Mutations in a minibinder against a Pseudomonas phage NinX family protein

Target, the NinX family protein: MGQKAVGIEELEGWWIDYVVGQQVCDRKPHILWAAGGAGIIHLKFQERNSEAVEFHPSTRWADGGPLLEQFNISLKCDGVSGWTASVEGGKSWSDFFPLRAAMLALIASKIEGDCYIPTYK

Starting binder, 65 residues: SEEEERERQVEILLENAPEEIEEFAKKFGLTGLSDRDVAEYAVININQDEEMAEEFPEIKKLIDQ

Predicted structure:
Amino acid sequence: MGQKAVGIEELEGWWIDYVVGQQVCDRKPHILWAAGGAGIIHLKFQERNSEAVEFHPSTRWADGGPLLEQFNISLKCDGVSGWTASVEGGKSWSDFFPLRAAMLALIASKIEGDCYIPTYK
Amino acid sequence: SEEEERERQVEILLENAPEEIEEFAKKFGLTGLSDRDVAEYAVININQDEEMAEEFPEIKKLIDQ
């Protein structure tokens, strides 16, 4: 499986979910590619005998909300400009959508330097 | 073409590894899809992910013949 190094500020879409999964899931997240690299599914394996489930913390409150509580992520609405998020003692991150801001702040609290995301060969 | 080769591999899996395709579907949450669609995901993703290939060695063998 190919990999690409990107800065946190370059993360978009499912890249955010994948990197969050690398940091918070007990098992490595898996990606299911469609033909030609179109469409993907992020997977989080539950414990023993578990079926894989989709994991979209940057867009699904059911997935991302528990992480806000677990990692004490603060959110602030910036009016029309979007949202700013921070983890205690960490750098603030802004995005138009609150969960994306929160997940970027979470990633920044865990990783110094580049993120590594899979690429379709 | 790559699409034609993938279609050939899918047909081999459907004929020779139906139980493994069912296991793949259960593991990756694809039980609502047709066997053909599941086999296509298996071909694509086992070629992309070495860990996945190690989990499904009979599928990998068939893809590689």

The site centres on a target strand running from His30 to Ala34, which presents Leu32 and Trp33. His42, the loop from Phe45 to Glu54, and the terminal Tyr120 and Lys121 lie around it. All structures and changes in binding described here come from computation, not experiment. Each variant is compared with the parent sequence, the best design up to that point.

1. Asn45→Tyr, in binder helix 3, is predicted to weaken binding greatly. Asn45 rests against target Leu32 and Trp33 and hydrogen-bonds to the Trp33 backbone. The variant has no reliable modelled pose, but a bulky ring probably cannot reproduce the short amide's bond.

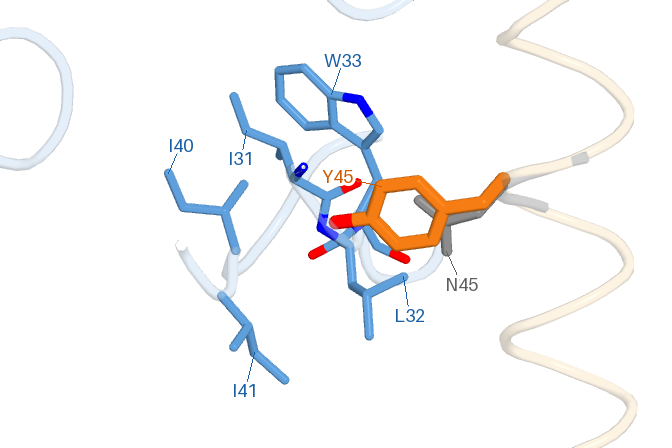
Asn45→Tyr overlaid on the parent pose near target Leu32 and Trp33, with the old side chain gray, the new one orange and target residues blue. Each close-up shows one of several predicted models, with close polar atoms joined by dashes; only those that persist from model to model count as bonds in the text.

2. With Leu30→Arg and Glu51→Asp, predicted affinity increases. Binder loop position 30 trades nonpolar contact with target Leu32 for a salt bridge to target Glu54. In helix 4, Asp51 grazes target Lys28, as the glutamate did, and also His30 and Phe45. Elsewhere, binder Phe24 gains contact with target Leu32, Phe28 with His42, and Lys27 bonds to the Ser50 backbone. The salt bridge is a plausible cause, though neither mutation is tested alone. Both enter the parent sequence.

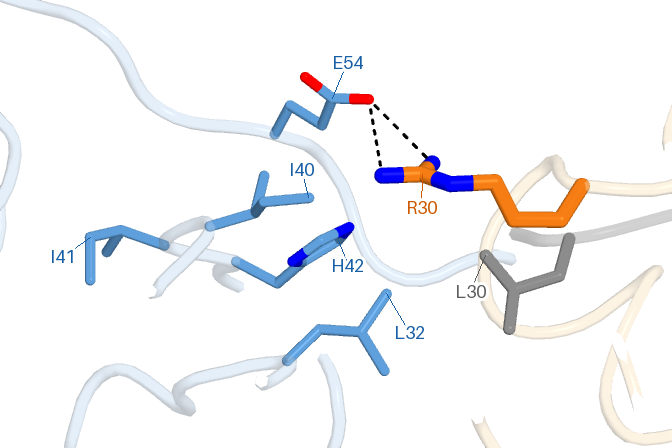
Leu30→Arg with target Leu32, His42 and Glu54.

3. Combining Phe28→Ile with Asn45→Tyr sharply decreases predicted affinity, and no dependable pose emerges. Phe28, in binder helix 2, lies against target Leu32, His42, Phe45 and Ala52, a patch that isoleucine may cover poorly. Tyr45 is very damaging alone, however, so the isoleucine's effect is unknown.

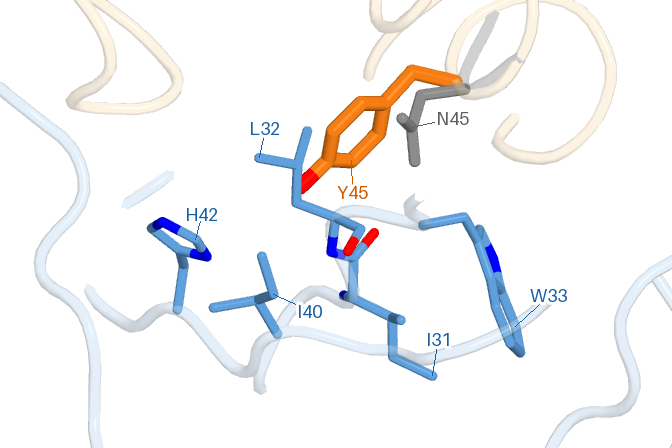
Asn45→Tyr overlaid on the parent pose near target Leu32 and Trp33.

4. Arg30→Glu is predicted to weaken binding severely. The model cannot place this variant with confidence. Reversing the charge removes the partner of target Glu54 and probably sets two carboxylates against each other.

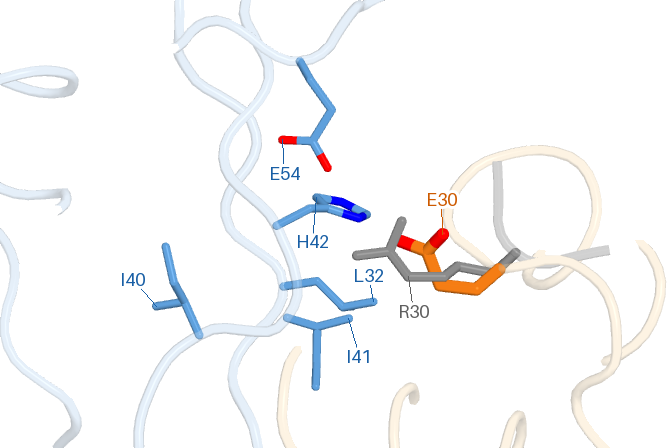
Arg30→Glu with target Leu32, His42 and Glu54.

5. Asn45→Gln causes a large fall in predicted affinity and leaves the pose uncertain. Glutamine keeps the amide but adds a methylene. The bond to the target's Trp33 backbone therefore seems to depend on exact reach as well as chemistry.

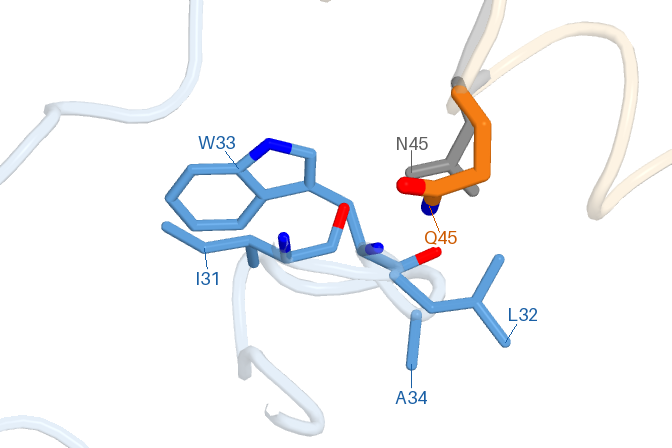
Asn45→Gln overlaid on the parent pose near target Leu32 and Trp33.

6. Together, Phe28→Ser and Asp49→Asn are predicted to weaken binding greatly, with no convincing pose. Serine removes the ring that covers target Leu32 and Phe45, whereas Asp49, in a binder loop, only brushes target His30 and Ile31. The lost ring is the likelier cause, but the two are not separated.

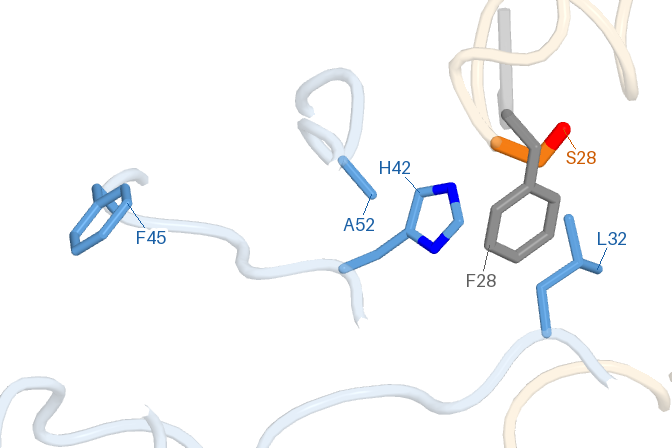
Phe28→Ser with target Leu32, His42, Phe45 and Ala52.

7. Predicted affinity decreases with Tyr41→Phe, in binder helix 3. Both rings lie against target Leu32, Trp33 and Ala34. The hydroxyl evidently contributes something, although the contacts do not show what.

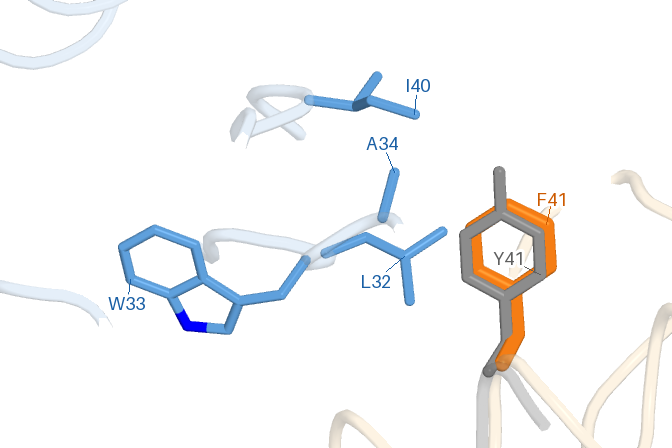
Tyr41→Phe with target Leu32, Trp33 and Ala34.

8. The pair Phe24→Tyr and Gln48→Glu lowers predicted affinity steeply, and the complex is no longer reliably modelled. Phe24, in helix 2, touches target Leu32, where a hydroxyl may be unwelcome. Gln48, in helix 3, contacts target Trp33, Tyr120 and Lys121 and hydrogen-bonds to the Lys121 backbone. Glutamate lacks the amide's hydrogen-bond donor and adds a charge. Either mutation could be responsible.

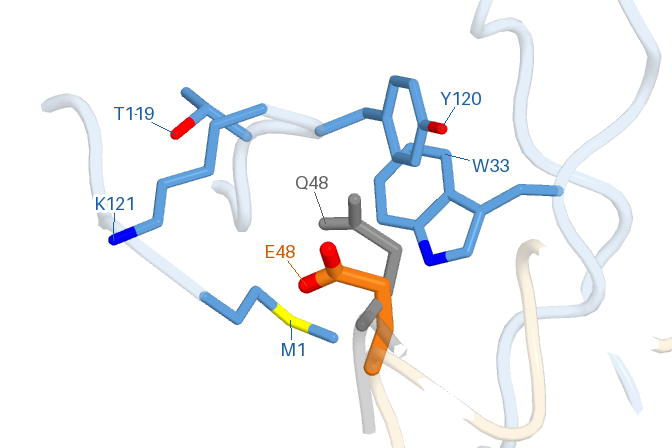
Gln48→Glu with target Trp33, Tyr120 and Lys121.

9. Tyr41→Leu with Glu55→Arg is predicted to weaken binding substantially. The first removes the ring lying along target Leu32 to Ala34, and the second reverses the charge of a helix 4 residue that rests on target Phe45. No trustworthy pose remains to show which matters more.

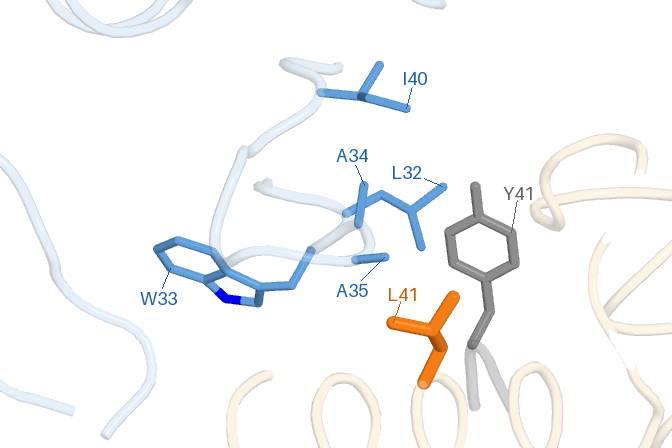
Tyr41→Leu with target Leu32, Trp33 and Ala34.

10. When Tyr41→Arg accompanies Met52→Leu, predicted affinity drops a long way. Arg41 keeps contact with target Ala34 but loses Leu32 and Trp33. In helix 4, Leu52 scarcely reaches target Phe45, against which the longer methionine sits. The salt bridge from binder Arg30 and the backbone bond from Gln48 also disappear, suggesting that poorer packing at one or both positions unsettles the wider interface.

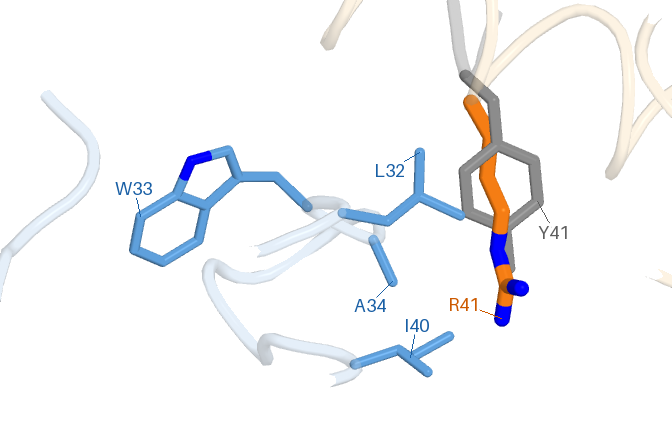
Tyr41→Arg with target Leu32, Trp33 and Ala34.

11. Tyr41→Leu alone is predicted to weaken binding greatly. Leucine loses target Leu32 and only skims Trp33 and Ala34, so this mutation could by itself account for variant 9. Since phenylalanine costs less, a broad aromatic face appears to suit this strand better than a branched aliphatic group.

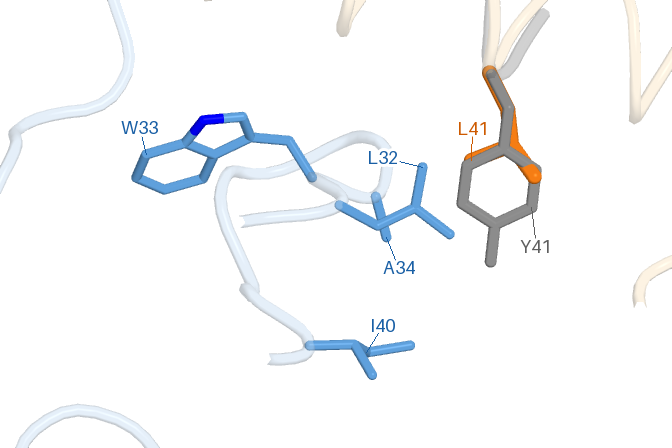
Tyr41→Leu with target Leu32, Trp33 and Ala34.

12. Phe28→Trp leaves predicted affinity essentially unchanged. The indole keeps target Leu32, His42 and Ala52 and exchanges Phe45 for His30, while binder Arg30 gains contact with target Leu32. The patch seems to accept a larger ring without rewarding it, and the parent sequence keeps phenylalanine.

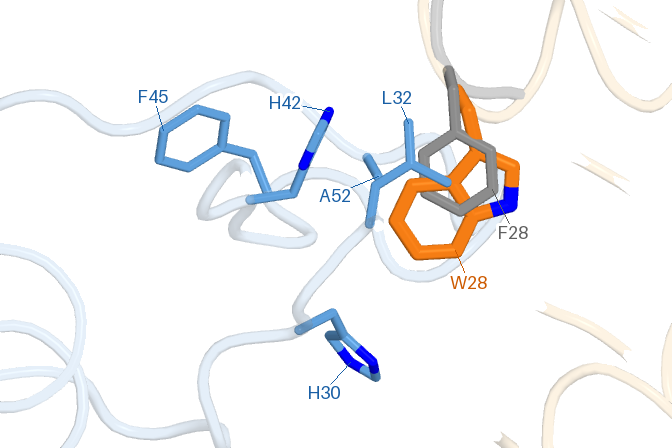
Phe28→Trp with target His30, Leu32, His42, Phe45 and Ala52.

13. A large decrease in predicted affinity follows Arg30→Gln with Gln48→Thr, and the pose is unresolved. Neutral glutamine cannot form a salt bridge with target Glu54, and threonine is probably too short to reach the target's Lys121 backbone. Their separate costs are unknown.

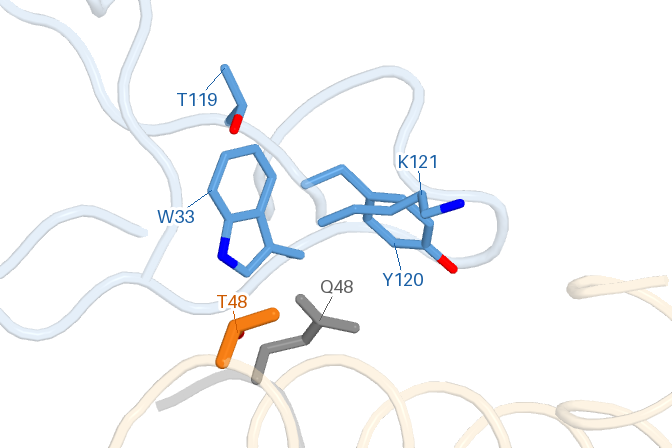
Gln48→Thr with target Trp33, Tyr120 and Lys121.

14. Glu40→Ile, in binder helix 3, is predicted to strengthen binding. The glutamate only grazes target Ala35, and the isoleucine makes no persistent target contact, so the contacts do not explain the gain. Removing a charge at the edge of the site, or steadying the binder's own fold, might contribute. The mutation joins the parent sequence.

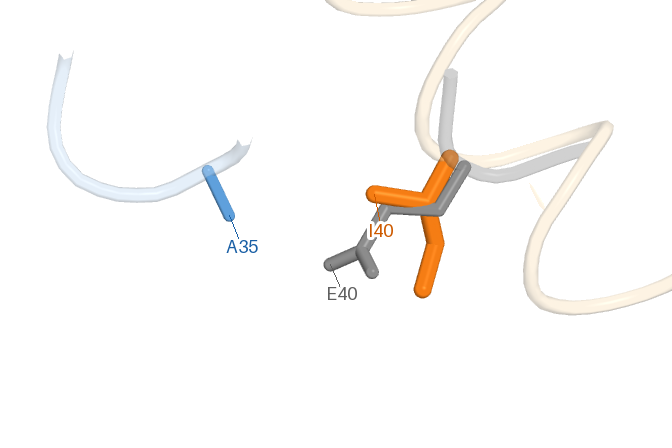
Glu40→Ile with target Ala35.

15. Lys26→Ile with Asn45→His strongly decreases predicted affinity and yields no credible pose. Lys26, in helix 2, makes only glancing contact with target Glu51, whereas histidine replaces the amide bonded to the target's Trp33 backbone. Variants 1 and 5 make position 45 the likelier cause, though the lost positive charge may also matter.

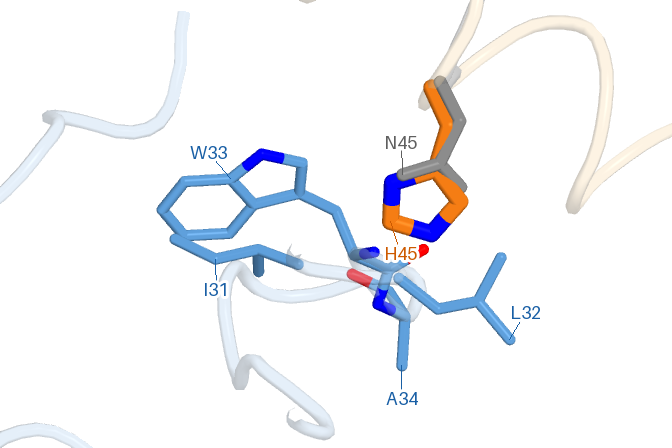
Asn45→His overlaid on the parent pose near target Leu32 and Trp33.

16. Phe28→Leu and Arg30→Glu together are predicted to weaken binding greatly. Leu28 retains only target Leu32, and Glu30 finds no lasting partner. Although binder Gln48 gains contact with target Trp33, binder Phe24 leaves Leu32, and the bonds from binder Arg6 to target Tyr120 and from binder Lys27 to the Ser50 backbone are lost. Glu30 is very costly alone, so the leucine's share cannot be judged.

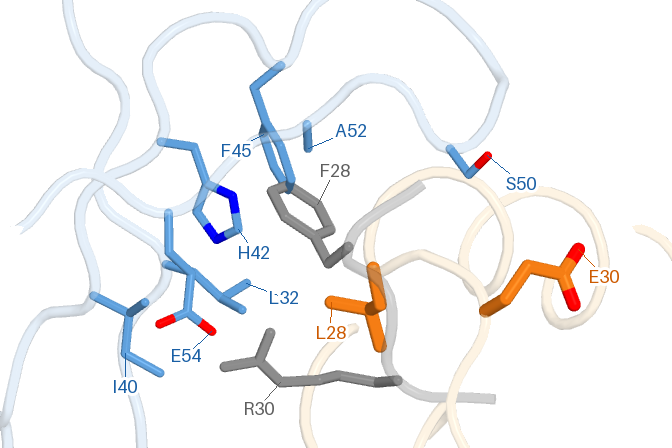
Phe28→Leu and Arg30→Glu with target Leu32, His42, Phe45, Ala52 and Glu54.

The best design is variant 14, carrying Leu30→Arg, Glu40→Ile and Glu51→Asp: SEEEERERQVEILLENAPEEIEEFAKKFGRTGLSDRDVAIYAVININQDEDMAEEFPEIKKLIDQ

Its predicted binding is much stronger than that of the starting binder, and its interface is modelled with confidence. In this model, binder Asp51 forms a salt bridge with target Lys28 and a hydrogen bond to target His30.

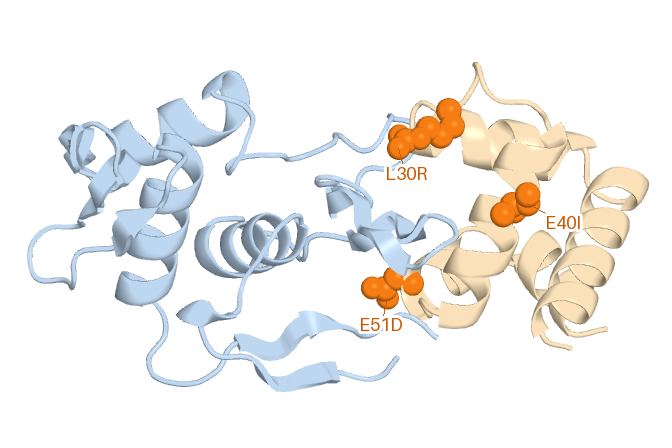
The final complex, with the target pale blue, the binder pale orange and side chains that differ from the start as orange spheres.

The predictions favor a binder that covers the target's Leu32–Trp33 strand with aromatic rings and anchors to its backbone through a short amide. On the binder, that means tyrosine at 41, asparagine at 45, and phenylalanine or tryptophan at 28. Around this core they favor arginine at 30 facing target Glu54, and isoleucine over glutamate at 40. Binder Phe24, Lys27, Gln48, Asp51, Met52 and Glu55 also form contacts worth preserving, though none is tested alone. The clearest things to avoid are a longer or bulkier side chain at 45, loss of the ring at 41 and a negative charge at 30.